# A nanobody against an Enterobacterales surface polysaccharide biosynthesis protein

The starting design is a nanobody that lays all three CDRs and part of its framework against the target, an M949_RS01915 family surface polysaccharide biosynthesis protein from Enterobacterales. Its CDR1 lies by target S24 and E45, CDR2 reaches E136 and W179, and CDR3 runs from K87 to the C-terminal tail. All structures and binding outcomes here are computed, not measured.

Target sequence: MILTNKIKLALFLVTLPVMSSFASSFTKEFVRIDGVHKVRIDIQEENLGDVKNSTITASEYVKNKKIWSLVDFVNKCPLDINMALIKGSFEVKKINDSLDTVLFAYTIGCVGGLDPVAVKYFAYENGIKHSLRGEERMITPDGVIDNNIRPLPDTNLKNNILLHKYMLKNWCKASTVVWSKHILIKH

Starting nanobody: QVQLVESGGGLVQAGGSLRLSCAASGYTLSIRGMGWFRQAPGKEREGVAAMPWRGGIALYADSVKGRFTISRDKGKNTVYLQMDSLKPEDTATYYCAAIEVLWGGQQEYHWGQGTQVTVSS

Structure prediction before any mutation:
Amino acid sequence: MILTNKIKLALFLVTLPVMSSFASSFTKEFVRIDGVHKVRIDIQEENLGDVKNSTITASEYVKNKKIWSLVDFVNKCPLDINMALIKGSFEVKKINDSLDTVLFAYTIGCVGGLDPVAVKYFAYENGIKHSLRGEERMITPDGVIDNNIRPLPDTNLKNNILLHKYMLKNWCKASTVVWSKHILIKH
Amino acid sequence: QVQLVESGGGLVQAGGSLRLSCAASGYTLSIRGMGWFRQAPGKEREGVAAMPWRGGIALYADSVKGRFTISRDKGKNTVYLQMDSLKPEDTATYYCAAIEVLWGGQQEYHWGQGTQVTVSS
Repeated sequence: MILTNKIKLALFLVTLPVMSSFASSFTKEFVRIDGVHKVRIDIQEENLGDVKNSTITASEYVKNKKIWSLVDFVNKCPLDINMALIKGSFEVKKINDSLDTVLFAYTIGCVGGLDPVAVKYFAYENGIKHSLRGEERMITPDGVIDNNIRPLPDTNLKNNILLHKYMLKNWCKASTVVWSKHILIKH
Repeated sequence: QVQLVESGGGLVQAGGSLRLSCAASGYTLSIRGMGWFRQAPGKEREGVAAMPWRGGIALYADSVKGRFTISRDKGKNTVYLQMDSLKPEDTATYYCAAIEVLWGGQQEYHWGQGTQVTVSS
């Protein structure tokens, strides 16, 4: 006679310090002679009680081979973390001849009050990083909030005339925020 | 995707006060501002107040300036609308909005479910 016992698994809930995390992911694909290229940008935030961490990771792969990667972060921010892909900035575009250039811009900082947020604008072309770095400019009814700083190109971008002109032309799209009464009108 | 939950609506006599709250949760890293909008029956939804996520320069509709105050708690994803000296014409459904700034400075709005404010004479 076999007695079947229903064994209740007593799950011991170990209460670890609760961390909340949020993630966002953005992808684009394009085709070249060597296959389908996949670009992925991930942004992750971790709440660690009194402070926050945020990480942005960007990479391109073809046939599971990594072409390039980028990692940026804000660690132990006790203020308002700011790390956001600027929607619409993420594109694949032909700028130099037949090359496919991967572009994206994001804001980054640990900021309080009206302090300017950093803006980083990247382009990867043939796996080579090009960057344009600066700060946000906010236009309000009471005036402009910025440090009036021109964006700074890296060496690779200085040596890529067409890409440099393209990124400079688009810098205002990445860096300018308009806060005026139009925000309240049309909805 | 961001989630917005309004609270604090209700019935109030003219000249009274209410305080609305909006809690934002989910993905908020791309949000650049928060605002309050309202819609009375048979009317278009109109903006009431908005502020940048980081605080600072608040925007107000002319019809509420001096009576309404938008604010937030530092480090929290909650925005408030203090409504003082309420009038019957303030009667509306009040919506919280999260405001995302897109490439080229365009705006995208994410809406809460709304909370009713009724001001009786």

Numbering is sequential along each chain, with no antibody scheme. Every swap is in the nanobody, and each candidate is made from, and compared with, the best design so far.

## The CDR3 tip and the CDR2 arginine

With W103S, the nanobody is expected to be a much weaker binder. The CDR3 tryptophan nestles among target I86, G88, S89, Y121, N170, K173 and A174, while its backbone hydrogen-bonds to K87. The serine candidate cannot be placed reliably, probably because so small a side chain leaves that pocket empty.

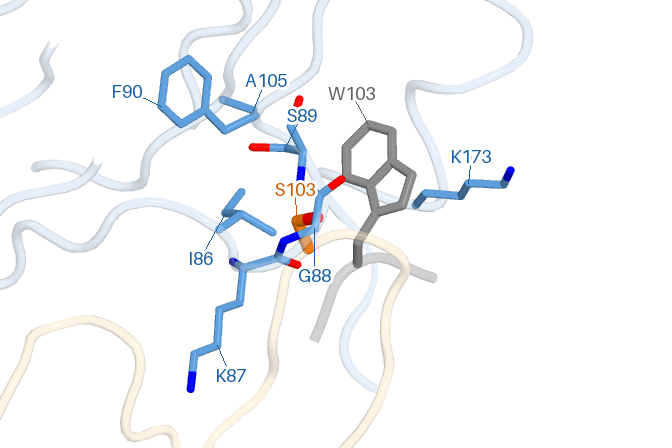
W103S laid onto the earlier design's pose near target I86, K87 and K173, with the old side chain gray, the new one orange and target residues blue. The close-ups each come from a single predicted structure, whose polar contacts are dashed; a bond that most other predictions lack is treated as absent in the text.

R54E in CDR2 is also expected to make a far weaker binder. The arginine rests against target V111 and V117, hydrogen-bonds to the D115 backbone and forms a salt bridge with E136. Glutamate would bring acid against acid, which may explain why no trustworthy pose emerges.

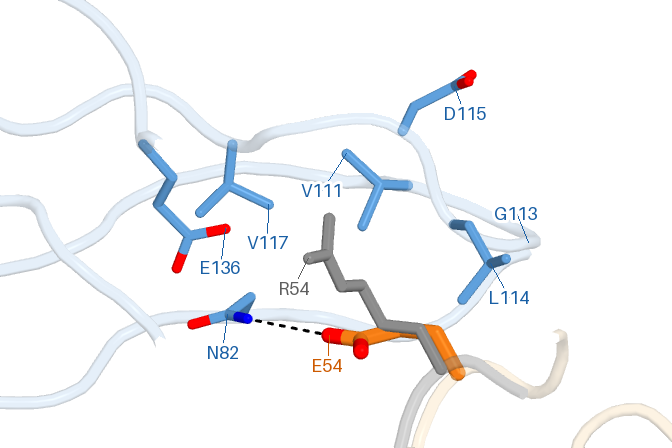
R54E with target V111, D115, V117 and E136.

## The patch around target W179

Q107F in CDR3 is expected to give a stronger binder and becomes the best design so far. Glutamine hydrogen-bonds to target H182 and touches I183. Phenylalanine gives up the bond but touches both residues and extends to V177 and W179. Covering this greasy patch seems to outweigh the bond and the lost contacts of nanobody L59 with target L184 and nanobody I99 with W179.

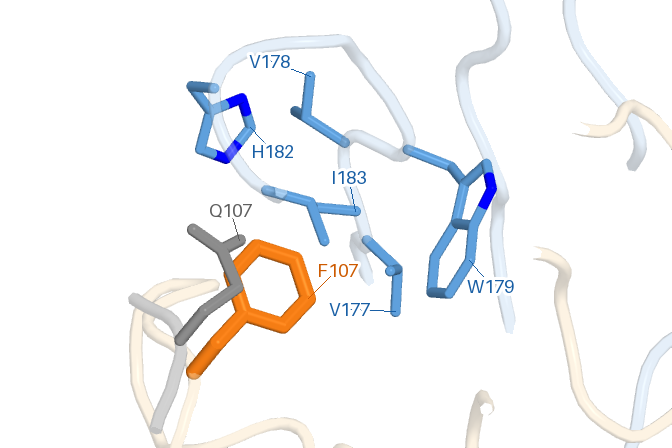
Q107F with target V177, W179, H182 and I183.

G33A in CDR1 leaves predicted binding about level and is not kept. Glycine only grazes target W179, whereas alanine's methyl rests on it. Nanobody I99 gains target I183, but L59 loses both P141 and I183, so the gains and losses may cancel.

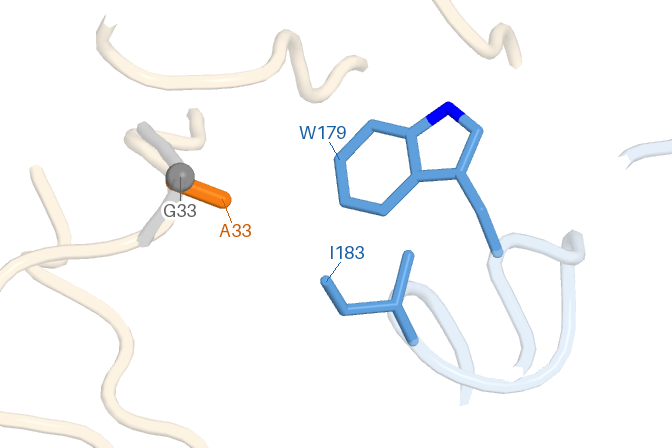
G33A with target W179 and I183.

## The CDR1 and CDR3 contacts

The L102I candidate is expected to bind much as before, so leucine stays. Either isomer lies against target K87 from CDR3, and the lysine's aliphatic stem appears indifferent to where the side chain branches.

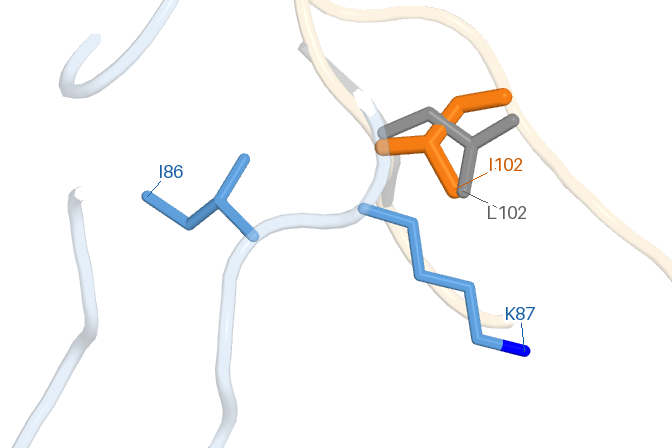
L102I with target I86 and K87.

Y27I in CDR1 is expected to produce a weaker binder. Tyrosine spreads across target F22, A23 and S24, while isoleucine only brushes F22, and nearby nanobody L29 trades target E45 for A84. The ring's reach and flat face probably suit this strand.

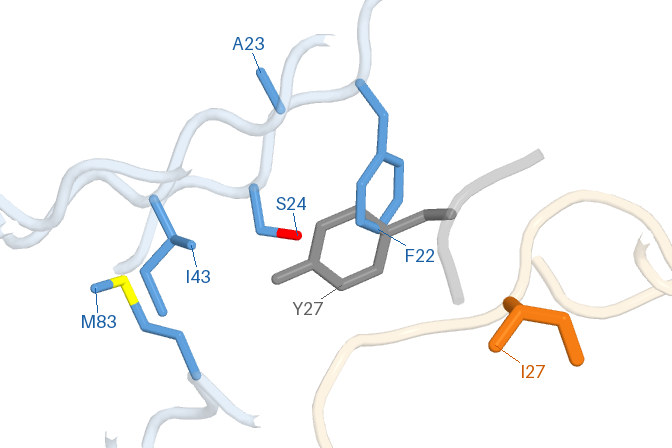
Y27I with target F22, A23 and S24.

For F107I, little change in binding is expected, and phenylalanine remains. Isoleucine lets go of target V177 and W179 and just skims H182 and I183, but nanobody I99 recovers W179 and L59 recovers L184. A ring therefore seems optional here, perhaps because neighbours compensate for a smaller hydrophobic side chain.

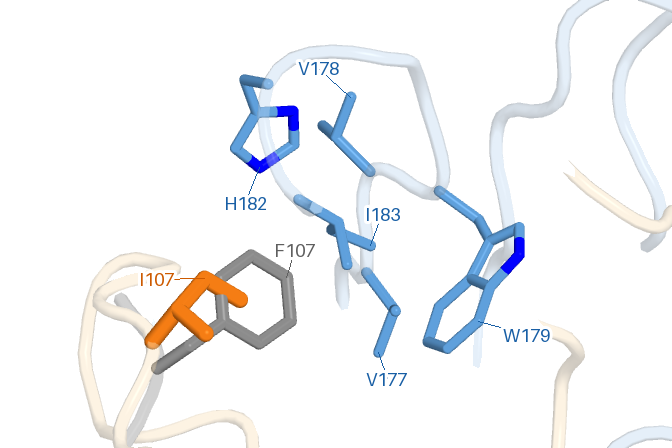
F107I with target V177, W179, H182 and I183.

A weaker binder is expected from G33V. Valine reaches target W179 and I183, more than glycine does, yet nanobody E44, I57 and L59 lose target K186, D142 and P141, respectively. Since alanine is tolerated, the branched side chain may be just bulky enough to shift the surrounding interface.

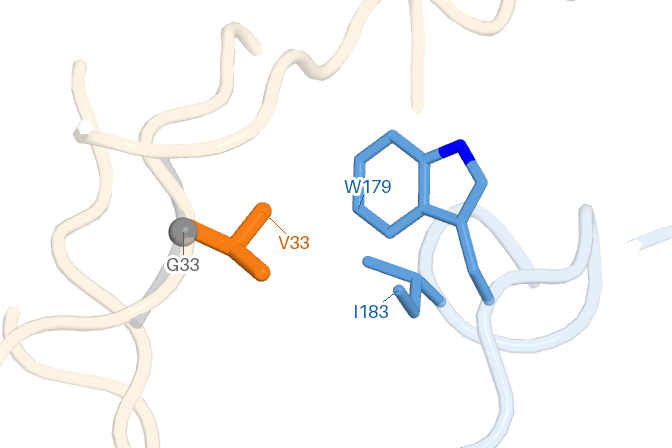
G33V with target W179 and I183.

Y27V is likewise expected to be a weaker binder. Valine keeps no lasting hold on the target where tyrosine covers F22 through S24, and nanobody L29 again loses target E45. Hydrophobicity without reach appears insufficient.

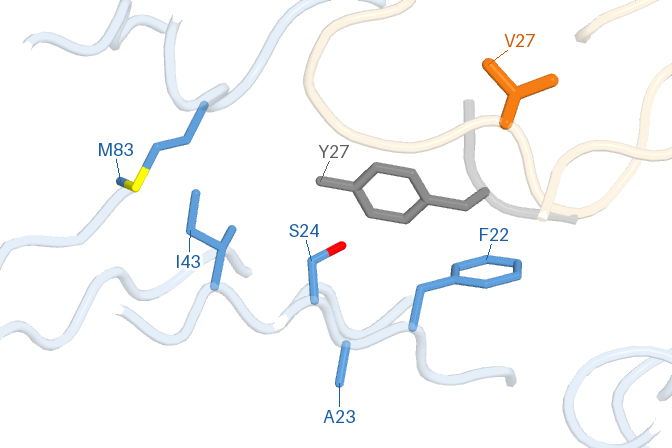
Y27V with target F22, A23 and S24.

Reversing a CDR3 charge with E100K makes little difference to predicted binding, and the swap is dropped. Glutamate forms a salt bridge with target K87, whereas lysine finds no stable partner. The bridge may be dispensable because it is exposed, or because nanobody E108 can also pair with K87.

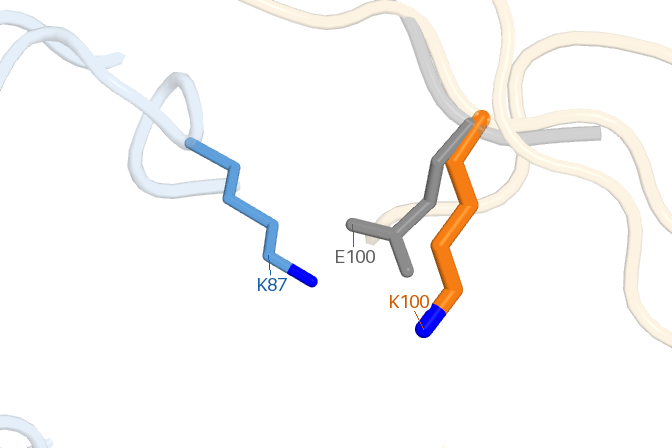
E100K with target K87.

## Along CDR1

S30A is expected to be a stronger binder and takes over as the best design so far, keeping F107. Serine and alanine both make only glancing contact with target A84, and nothing else shifts, so the contacts do not explain the gain.

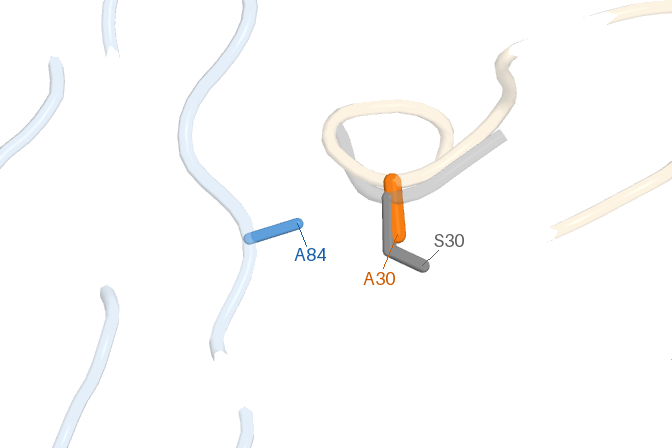
S30A with target A84.

Repeated on this background, Y27I is expected to be a much weaker binder. Tyrosine now lies against target A23, S24 and I43, while isoleucine again merely grazes F22. Nanobody L29 also loses a backbone hydrogen bond to target N82, suggesting that the ring helps seat the loop.

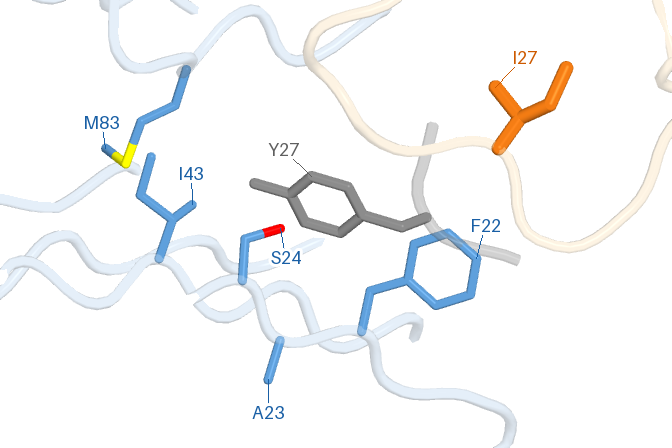
Y27I with target F22, A23, S24 and I43.

G33A, now alongside A30, again leaves expected binding essentially unchanged and is set aside. Alanine makes firmer contact with target W179 than glycine, but CDR2 rearranges. Nanobody R54 exchanges its bonds to target D115 and E136 for contacts with G112 and G113, which may cushion the loss.

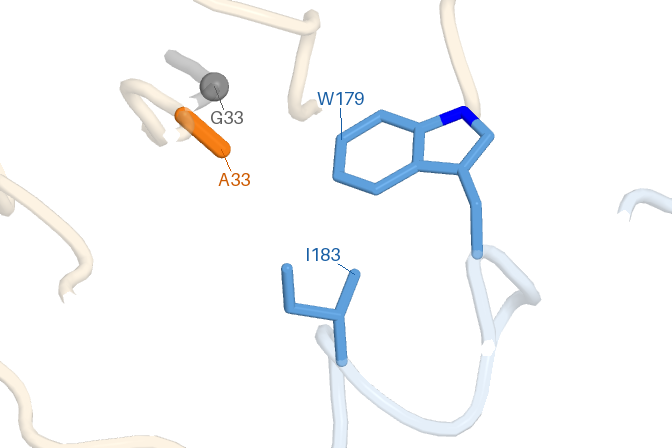
G33A with target W179 and I183.

## CDR2 and the CDR1 polar edge

L59Y in CDR2 is expected to bind about equally well, so it is not adopted. Tyrosine keeps leucine's contacts with target P141, W179, S180 and I183, adds K181 and L184, and hydrogen-bonds to the W179 backbone. However, nanobody I57 loses its own backbone hydrogen bond to W179, possibly offsetting the wider coverage.

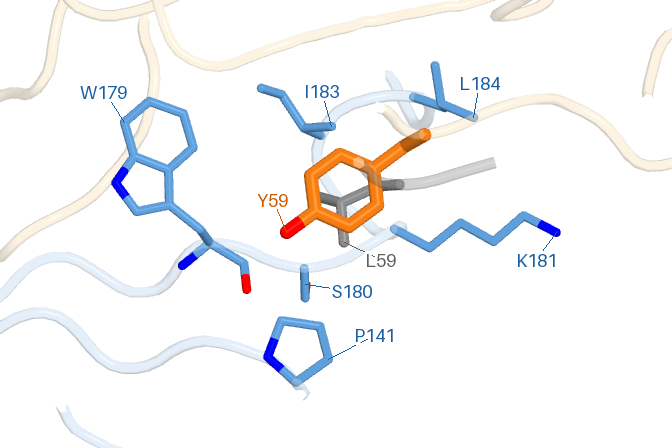
L59Y with target P141, W179, S180, K181, I183 and L184.

With P52V, also in CDR2, a stronger binder is expected, and it becomes the best design so far, retaining A30 and F107. Both proline and valine sit against target W179, so the benefit may come from releasing proline's backbone constraint. Nanobody R32 now reaches W179, R45 reaches target H187, and T28 gains a backbone hydrogen bond to target E45, although R54 loses target V111 and I57 its bond to W179.

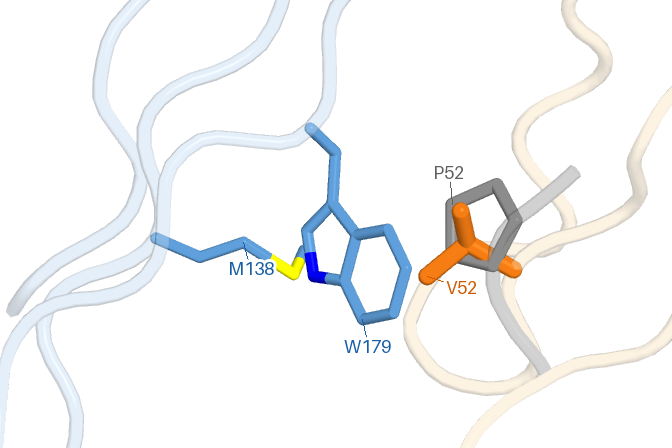
P52V with target M138 and W179.

T28L in CDR1 brings no clear change in predicted binding, and threonine stays. Threonine hydrogen-bonds to target E45 and K52, while leucine only skirts E45. These bonds may be worth little because water competes for such charged partners.

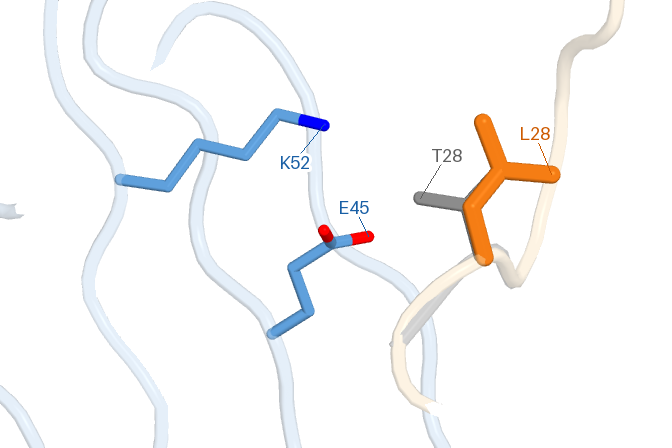
T28L with target E45 and K52.

## The resulting interface

The best design overall carries S30A + P52V + Q107F. It is expected to be a much stronger binder than the start, and its interface is modelled with confidence.

Final nanobody: QVQLVESGGGLVQAGGSLRLSCAASGYTLAIRGMGWFRQAPGKEREGVAAMVWRGGIALYADSVKGRFTISRDKGKNTVYLQMDSLKPEDTATYYCAAIEVLWGGQFEYHWGQGTQVTVSS

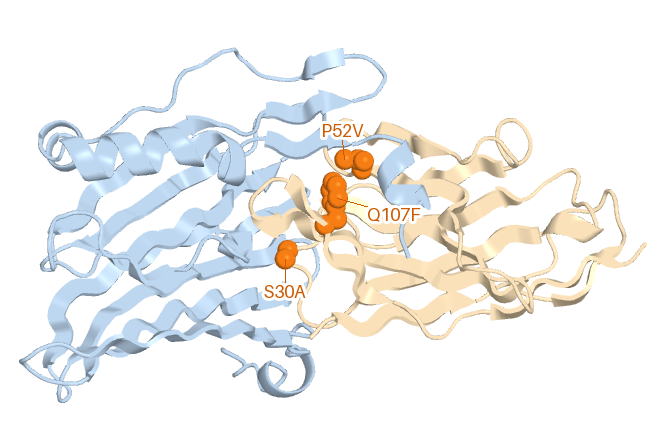
The whole final complex, with the target pale blue, the nanobody pale orange and the side chains changed by S30A + P52V + Q107F as orange spheres.

## What this target wants

The predictions favor keeping three nanobody anchors: the bulky W103 in the pocket by target I86 and K173, the long, positive R54 by target D115 and E136, and the aromatic Y27 along target F22 to S24.

Around target W179 and I183, they favor hydrophobic cover that fits, with phenylalanine or isoleucine at nanobody position 107, valine over proline at 52, and only glycine or alanine at 33. Alanine is preferred to serine at 30, for reasons that remain unclear. Nanobody positions 28, 59, 100 and 102 tolerate the swaps tried, so an extra contact or polar bond need not improve predicted binding.

The changes to avoid, by these predictions, are a small side chain at 103, an acid at 54, a short aliphatic residue at 27 and branched bulk at 33.